The target was a peptidase S24/S26-type domain-containing protein from the Sinorhizobium/Ensifer group, and the binder was a nanobody. Both chains are numbered sequentially from their first residue.

Target sequence: MNNLLAPVIPAENVLSDKFRVHLVQSDGMEPELRARRDYVLLAPVSSYVGEGVYAIFDGFGTPELFRVTSAFGKGLRLFRDNKHYQEYVLTLEKFEECVVGFVIADIKVKDERFLREVAV

Starting design: QVQLVESGGGLVQAGGSLRLSCAASGFTISNADLYWYRQAPGKEREWVAAILYIFDTTRYADSVKGRFTISRDNAKNTVYLQMNSLKPEDTAVYYCNVDGNYRRSGDIDYWGQGTQVTVSA

This is the structural model for those sequences.
């Protein structure tokens, strides 16, 4: 038995309660992620876990996506791929108050017609 | 312990201006998200404006965008709502609201008692 028949992983195991599919709401991460067309897969985090893209909730609306890097002694630098948006520097404490997820995958939709037929 | 006291309401003609104040005690407004709501007679309370502390940003309901401005004075521990170009449909009791620091306390909603704004045609 050479293991060519790997188990089929049900879709719900990829999208378990721990991971959330998040619709990209704004143009902040364009051109890489298109507003209201593309999705990301979020892992829950409550702190900085290294450079990457994070979902940040500022107290209103829905979470927004930011690239986050070290600002060294100044804390964490948050910025967007769309350069029309300003950058922010947050202390680690403030970042931990607003972080809701870490992007582990981009879901770039190629044909929107089929998404509605698969959705629950 | 937490207290919010609104003031600055009154009667004004359409097209006029008012500035509402919300004095806070028992917490520091610089570390909180602060909101204005309003309730007209026979209607449900509706959100009007927010000032959010994480990015120091403001948000507005579509019905008041461009006419109302929320601001705060951290030294006075006070939130303001500047209301310009007032319309009769802005007539309502205006409430200041703080949503408790969600990281440090249970989600405790604090509301002021409200201030009446009446806009005559």

All structures here are models, and whether each change helped or hurt binding was computed, never tested at the bench.

The starting design sat on the target mainly through CDR2. Its F55 filled a largely nonpolar pocket formed by the target's strand residues I56, F66, L78, Y88 and L90, with the loop residue D58 at its edge. Next to it, I54 lay against D58, L90, K94 and C98. Y53 reached the helical residues K94 and E97, hydrogen-bonding to K94 through its backbone and also to E97. Binder residues W47, L52 and R59 all rested on F60, in a target loop. This design was the first template.

## Y53→R with R59→Y

Both replacements fell in CDR2. Y53 lay against the target's K94, with a backbone hydrogen bond there and another hydrogen bond to E97. R59 covered F60.

The Y53→R, R59→Y variant's predicted affinity for the target decreased greatly, so the template stayed as it was. The model gave no reliable placement for either new side chain. One likely difficulty was charge: arginine at 53 brought a positive group towards the positive K94. The two effects could not be separated.

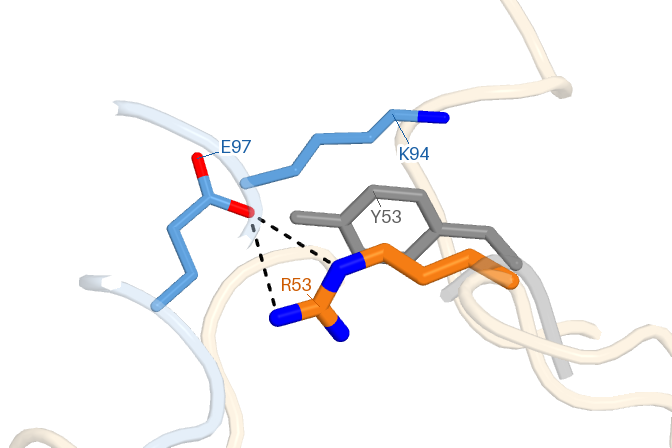
Close-up of Y53→R, with the old side chain in gray, the new one in orange and the target's K94 and E97 in blue. These views use one predicted model apiece and draw its polar contacts as dashes; a bond that most other predictions lack is treated as absent in the text.

## G100→R with D107→S

These replacements were in CDR3. Neither G100 nor D107 had a lasting contact with the target.

Note re G100→R, D107→S: predicted to improve affinity for the target. Both replacements were carried into a new template. Neither new residue touched the target steadily, but the surroundings shifted. Binder R103 now hydrogen-bonded to the backbone of V45 and lay on S46, and D56 formed a salt bridge with K94, while Y53 lost its hydrogen bond to E97. The pair made CDR3 more positive, which may have suited the acidic E96 and E97 nearby.

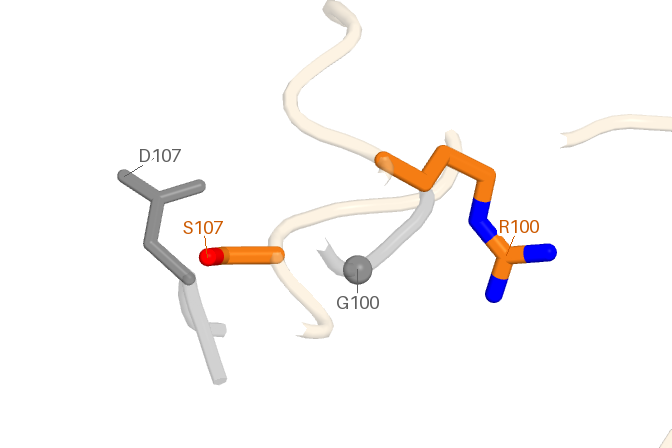
Close-up of G100→R and D107→S, with no target residue near enough to be drawn.

## A32→Y with D99→N

A32 belonged to CDR1 and D99 to CDR3. In the template, neither made a stable contact with the target.

A32→Y, D99→N vs. the template: predicted stronger. Both replacements were kept, giving a new template. Again the new residues themselves stayed clear of the target. Elsewhere, R100 gained a salt bridge with E97, and Y102 settled on F57 and hydrogen-bonded to the backbone of G59. In exchange, D56 lost its salt bridge with K94, and R104 and S105 lost hydrogen bonds to E97. The benefit was therefore probably indirect, and it cannot be assigned to either replacement.

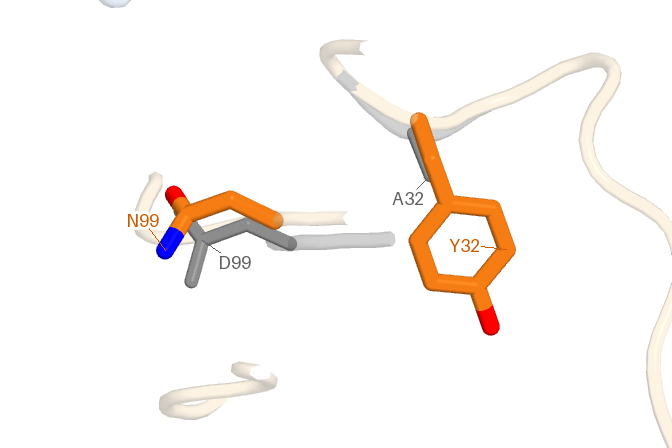
Close-up of A32→Y and D99→N, with no target residue near enough to be drawn.

## Y53→F with R59→L

In this template, Y53 covered K94 and hydrogen-bonded to it through its backbone. R59 paired its charge with D58 and also covered F60.

Binding after Y53→F, R59→L was predicted to be weaker, and the template was retained. F53 kept both of the contacts with K94. L59 still covered F60 but lost the salt bridge with D58, as an uncharged side chain must; this may have contributed. Y35 also came away from F60 and T57 from Y88, although R104 and S105 gained contacts with E97. The share owed to each replacement remained unknown.

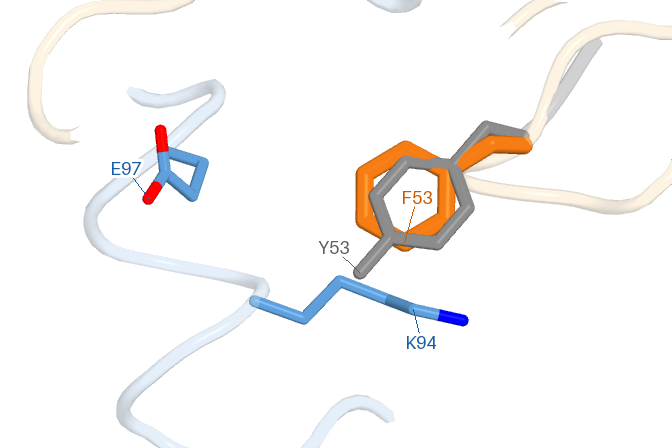
Close-up of Y53→F, with the target's K94 and E97.

## I54→L with R59→S

I54 sat in CDR2 against D58, L90 and C98, with a backbone hydrogen bond to K94. R59 held D58 through a salt bridge and lay over F60.

I54→L, R59→S was predicted to disfavor complex formation strongly, and neither replacement was adopted. No trustworthy position emerged for L54 or S59. Serine is small and uncharged, so it could not have replaced arginine's salt bridge, a probable part of the loss. Whether leucine at 54 did harm by itself was left open.

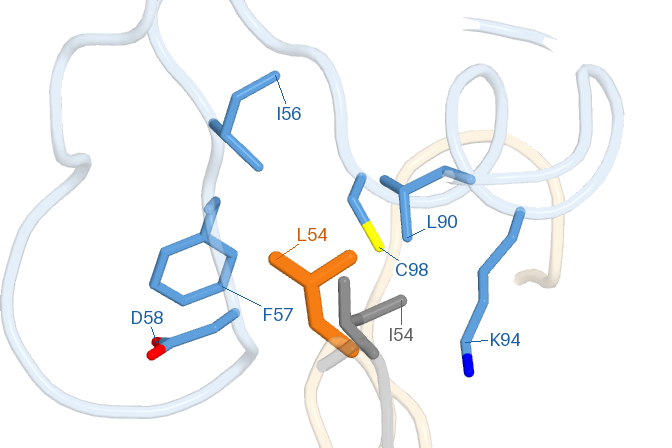
Close-up of I54→L, with the target's I56, F57, D58, L90, K94 and C98.

## F55→H with Y102→F

F55 occupied the pocket of I56, F66, L78, Y88 and L90, beside D58. In CDR3, Y102 lay against F57, D58, G59 and E97, and its side chain hydrogen-bonded to the backbone of D58 and G59.

The F55→H, Y102→F variant's predicted affinity for the target decreased greatly, leaving the template unchanged. The new residues could not be placed with any certainty. Histidine is more polar than phenylalanine and probably suited the nonpolar pocket less well, but phenylalanine at 102 also gave up a hydroxyl group, so the blame stayed shared.

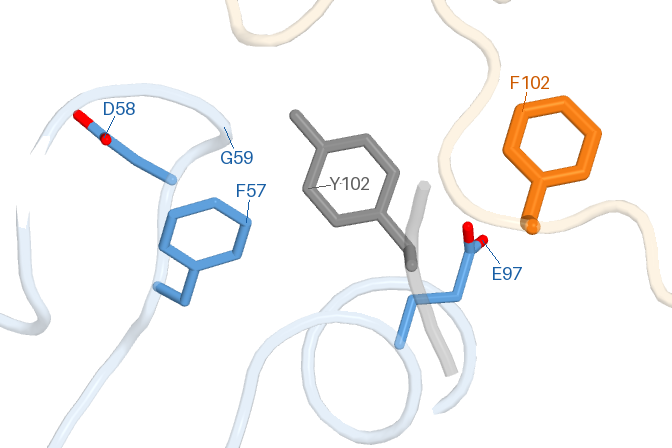
Close-up of Y102→F, with the variant laid onto the earlier design's pose and the target's F57, D58, G59 and E97 drawn.

## L52→I with F55→Y

L52 covered F60 from CDR2. F55 filled the neighboring pocket, touching I56, D58, F66, L78, Y88 and L90.

Note re L52→I, F55→Y: predicted to weaken affinity for the target by a wide margin. The template was not updated. I52 moved from F60 to D58, while Y55 kept D58, F66 and Y88 but lost I56, L78 and L90. I54 also lost its contacts with D58 and K94, and T57 left Y88. Tyrosine's added hydroxyl was probably a poor match for a mostly nonpolar pocket, though L52→I may have added to the damage.

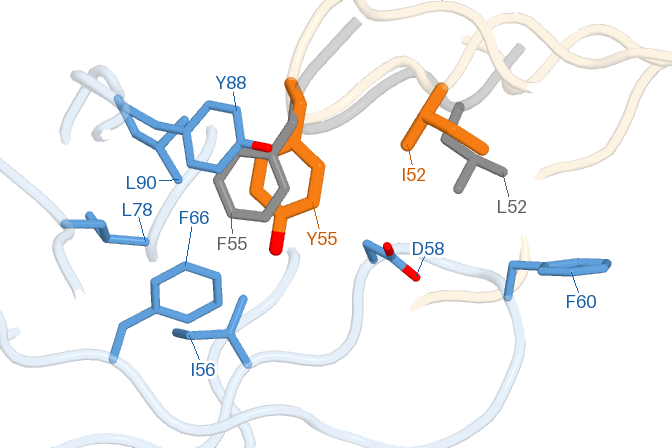
Close-up of L52→I and F55→Y, with the target's I56, D58, F60, F66, L78, Y88 and L90.

## D33→N with F55→M

D33, in CDR1, made only slight contact with D58 and G59. F55 filled the pocket as before.

D33→N, F55→M vs. the template: predicted weaker. Both positions kept their template residues. N33 touched the same residues just as lightly. M55 held F66, Y88 and L90 but let go of I56, D58 and L78. Nearby, I54 exchanged its contact with D58 and its backbone hydrogen bond to K94 for packing against K94, and Y35 left F60. Methionine is nonpolar but not aromatic, and probably filled the pocket less completely.

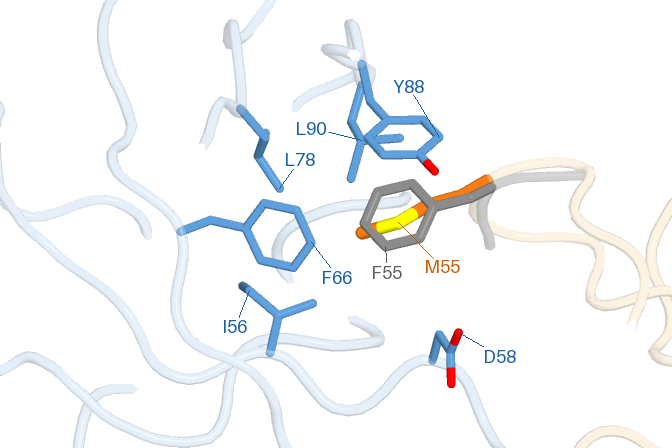
Close-up of F55→M, with the target's I56, D58, F66, L78, Y88 and L90.

## D33→A with F55→L

The same two positions changed again: D33, grazing D58 and G59, and F55, deep among the pocket residues.

Binding after D33→A, F55→L was predicted to be much weaker, so the template held. A33 lost its faint contact. L55 stayed near D58, F66, Y88 and L90 but no longer met I56 or L78. The backbone hydrogen bonds from Y53 and I54 to K94 disappeared too. Leucine's smaller side chain probably left the pocket underfilled, while the part played by D33→A was unclear.

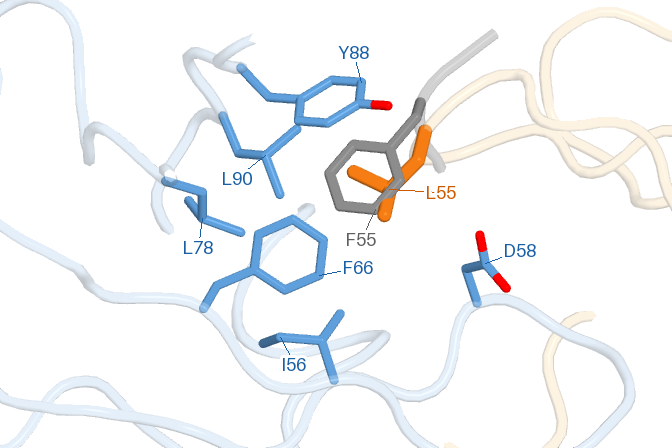
Close-up of F55→L, with the target's I56, D58, F66, L78, Y88 and L90.

## F55→Y with Y102→F

One replacement added a hydroxyl group and the other removed one. F55 lined the nonpolar pocket; Y102 lay on F57, D58, G59 and E97 and hydrogen-bonded to the backbone of D58 and G59.

F55→Y, Y102→F was predicted to disfavor complex formation strongly, and the template went forward unaltered. The model was too uncertain to describe new contacts for either residue. The likeliest reading is a polarity mismatch, with a hydroxyl added beside nonpolar residues, but Y102→F could not be cleared of a share.

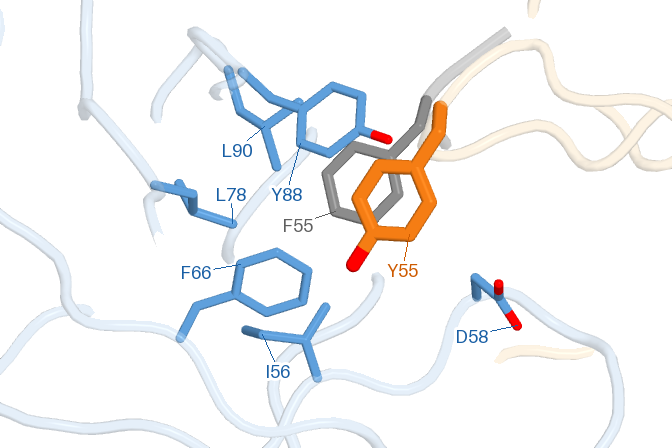
Close-up of F55→Y, with the target's I56, D58, F66, L78, Y88 and L90.

## F55→R with R100→K

F55 again contributed its aromatic ring to the pocket. In CDR3, R100 formed a salt bridge with E97.

The F55→R, R100→K variant's predicted affinity for the target decreased greatly, and the template survived. Neither replacement could be located dependably. R100→K preserved the positive charge, whereas F55→R put a charge where the pocket is mostly nonpolar, which was probably the more serious mismatch. No variant separated the two.

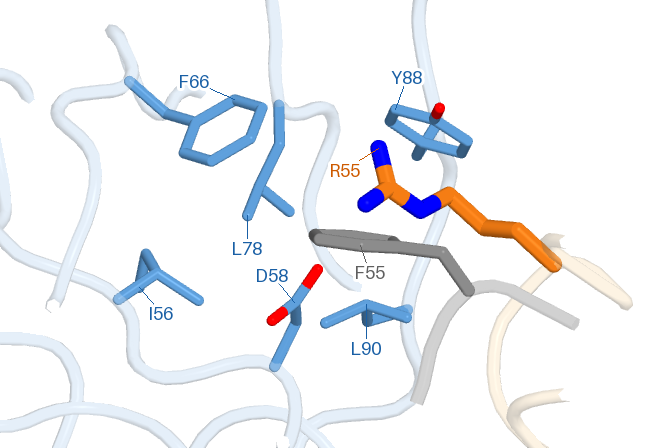
Close-up of F55→R, with the variant laid onto the earlier design's pose and the target's I56, D58, F66, L78, Y88 and L90 drawn.

## Y35→F with F55→I

Y35, in CDR1, covered F60 and hydrogen-bonded through its side chain to the backbone of G59. F55 filled its usual pocket.

Note re Y35→F, F55→I: predicted to weaken affinity for the target. The template kept both original residues. F35 still covered F60 but lost the hydrogen bond, and I55 reached only D58 and Y88. I54 left D58, T57 left Y88 and R59 left F60. Isoleucine is smaller than phenylalanine and lacks its ring, so poorer filling of the pocket was a probable factor alongside the lost hydrogen bond.

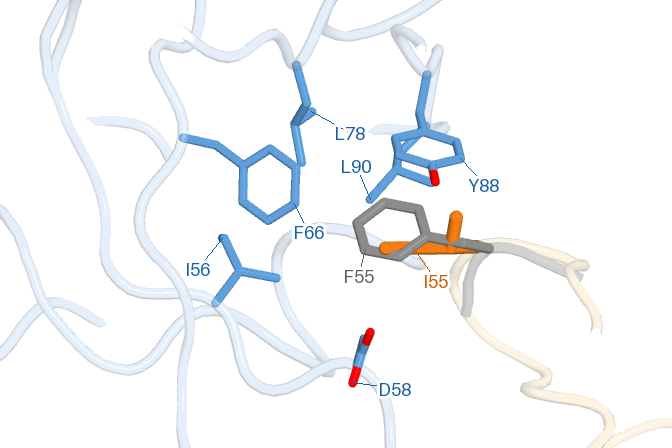
Close-up of F55→I, with the target's I56, D58, F66, L78, Y88 and L90.

## I54→T with R103→Y

I54 lay against D58, L90 and C98 and hydrogen-bonded to K94 through its backbone. R103 spanned the target's edge, hydrogen-bonding to the backbone of V45, E96 and V99, lying on S46 and E97, and sharing a backbone-to-backbone hydrogen bond with E97.

I54→T, R103→Y vs. the template: predicted weaker. Neither replacement was carried forward. T54 gained a hydrogen bond to the backbone of F57 but lost L90. Y103 turned to F57, P63 and V100 and hydrogen-bonded to the backbone of G61. D56 regained a salt bridge with K94, yet Y35 lost F60 and T57 lost Y88. Threonine's greater polarity probably suited L90 less well, but the replacements' effects remained entangled.

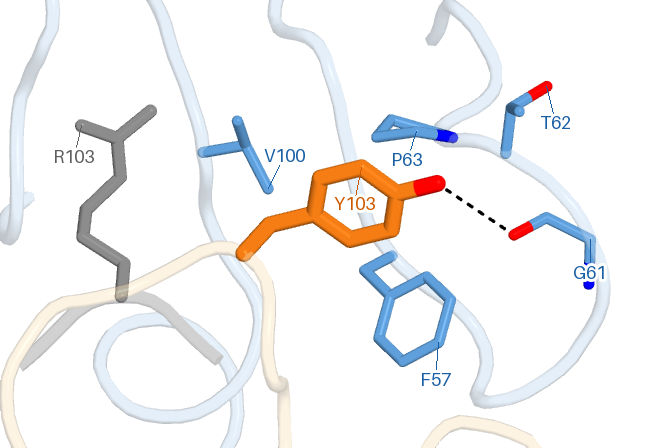
Close-up of R103→Y, with the old binder laid onto the new pose and the target's F57, G61, T62, P63 and V100 drawn.

## Y102→I with R103→Y

These CDR3 neighbors both had many contacts. Y102 lay on F57, D58, G59 and E97 and hydrogen-bonded to the backbone of D58 and G59; R103 held V45, S46, E96, E97 and V99.

Binding after Y102→I, R103→Y was predicted to be weaker, and the template remained in place. I102 kept only a glancing contact with E97, while Y103 moved onto F57 and V100. R104 gained S46 and the backbone of V99 but lost its salt bridge with E96. Isoleucine cannot form tyrosine's side-chain hydrogen bonds, a likely contributor to the loss.

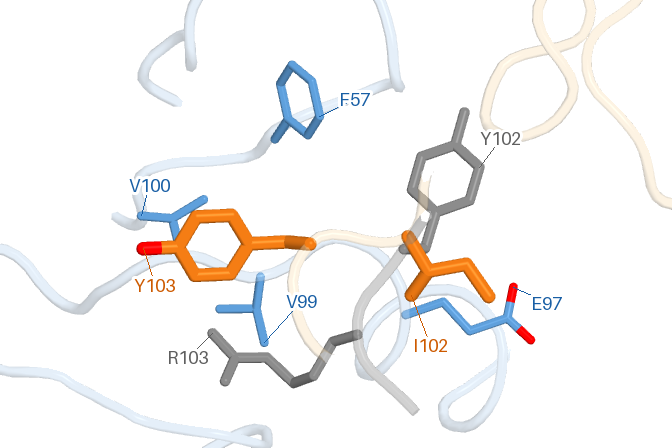
Close-up of Y102→I and R103→Y, with the old binder laid onto the new pose and the target's F57, E97, V99 and V100 drawn.

## D33→E with Y53→R

D33 brushed D58 and G59. Y53 covered K94 and hydrogen-bonded to it through its backbone.

D33→E, Y53→R was predicted to disfavor complex formation strongly, so both were dropped. E33 made the same slight contacts as before. R53 kept the backbone hydrogen bond and gained a salt bridge with E97, but its charge lay close to the like charge of K94. That repulsion probably offset some of the gain. Contacts from Y35 to F60, T57 to Y88 and Y102 to F57 were also lost.

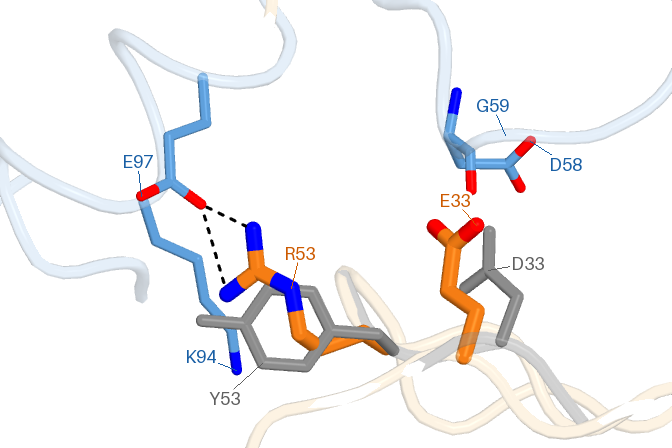
Close-up of D33→E and Y53→R, with the target's D58, G59, K94 and E97.

## R103→P with D109→N

R103 still held the backbone of V45, E96 and V99 and lay on S46 and E97. D109, further along CDR3, had no stable contact with the target.

The R103→P, D109→N variant's predicted affinity for the target increased, and both replacements entered a new template. P103 gave up arginine's contacts and rested on C98; N109 remained clear of the target. R104 took over S46 and a hydrogen bond to the backbone of E96, but lost its salt bridge with E96. Y53 gained contact with E97, while Y102 lost E97 and its hydrogen bond to G59. These mixed changes do not explain the improvement.

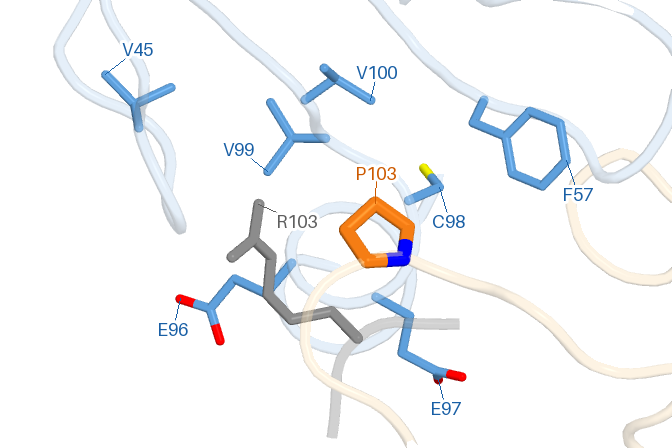
Close-up of R103→P, with the target's V45, F57, E96, E97, C98, V99 and V100.

## Y53→K with N101→I

Y53 now lay on K94 and E97, with a backbone hydrogen bond to K94 and another hydrogen bond to E97. N101 only grazed F57.

Note re Y53→K, N101→I: predicted to weaken affinity for the target substantially. The template was left intact. K53 kept the backbone hydrogen bond and formed a salt bridge with E97, and I101 settled more firmly on F57. R59 also regained its salt bridge with D58. However, I54 lost its backbone hydrogen bond to K94, and P103 left C98. A second positive charge near K94 was probably unhelpful, though N101→I may have contributed.

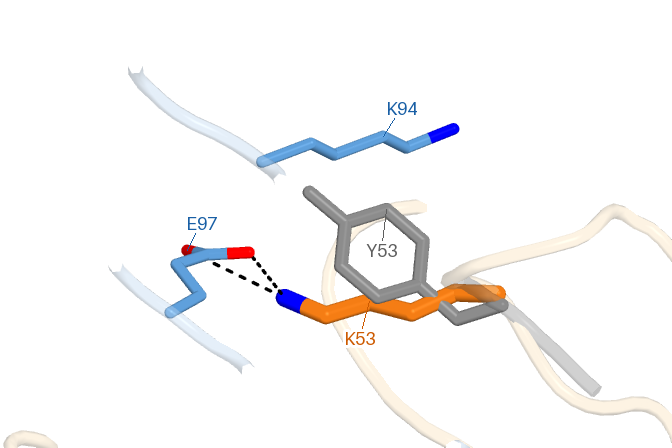
Close-up of Y53→K, with the target's K94 and E97.

## The final design

The best design overall was the template formed by R103→P with D109→N, which also carried G100→R, D107→S, A32→Y and D99→N. Its predicted affinity was far stronger than that of the starting design, with moderate confidence in the modelled interface.

Final design: QVQLVESGGGLVQAGGSLRLSCAASGFTISNYDLYWYRQAPGKEREWVAAILYIFDTTRYADSVKGRFTISRDNAKNTVYLQMNSLKPEDTAVYYCNVNRNYPRSGSINYWGQGTQVTVSA

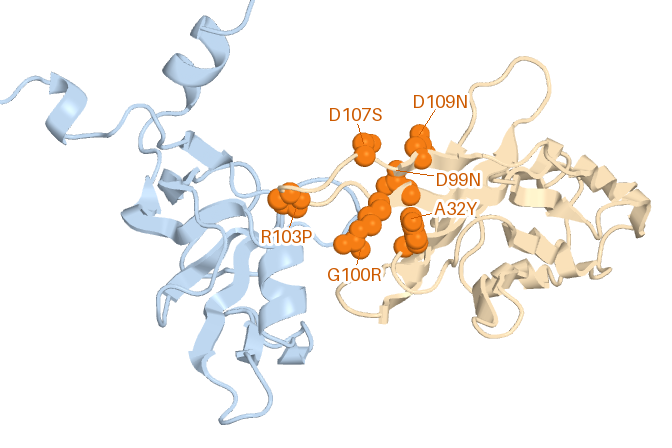
The whole final complex, with the target in pale blue, the binder in pale orange and the side chains that differ from the start as orange spheres.

## What this target wants from a binder

The predictions favor a large, nonpolar aromatic side chain in the pocket of I56, F66, L78, Y88 and L90. Phenylalanine at binder position 55 was better than every variant carrying histidine, tyrosine, methionine, leucine, arginine or isoleucine there, although each came with a second replacement. Beside it, isoleucine at 54 is favored against D58, L90 and C98; leucine and threonine appeared only in weaker variants.

Facing K94 and E97, the predictions favor tyrosine at 53. Arginine and lysine could reach E97, yet their variants fared much worse, so a salt bridge there should not be assumed to pay. Phenylalanine at 53 was tested only alongside the loss of R59, so the value of tyrosine's hydroxyl is uncertain.

Around F60, the favored set is Y35, W47, L52 and R59, with Y35 also hydrogen-bonding to the backbone of G59. In CDR3, the predictions favor tyrosine at 102 for F57, D58 and G59, and arginine at 100 for E97. They also favor proline over arginine at 103 when paired with D109→N, a reminder that more contacts need not mean stronger predicted binding.

The main things to avoid are polar, charged or poorly filling side chains in the F55 pocket, and added positive charge beside K94. Changes away from the contact surface deserve attention too: A32→Y, D99→N, G100→R and D107→S accompanied predicted gains without steady contacts of their own when introduced, but their separate contributions remain unknown.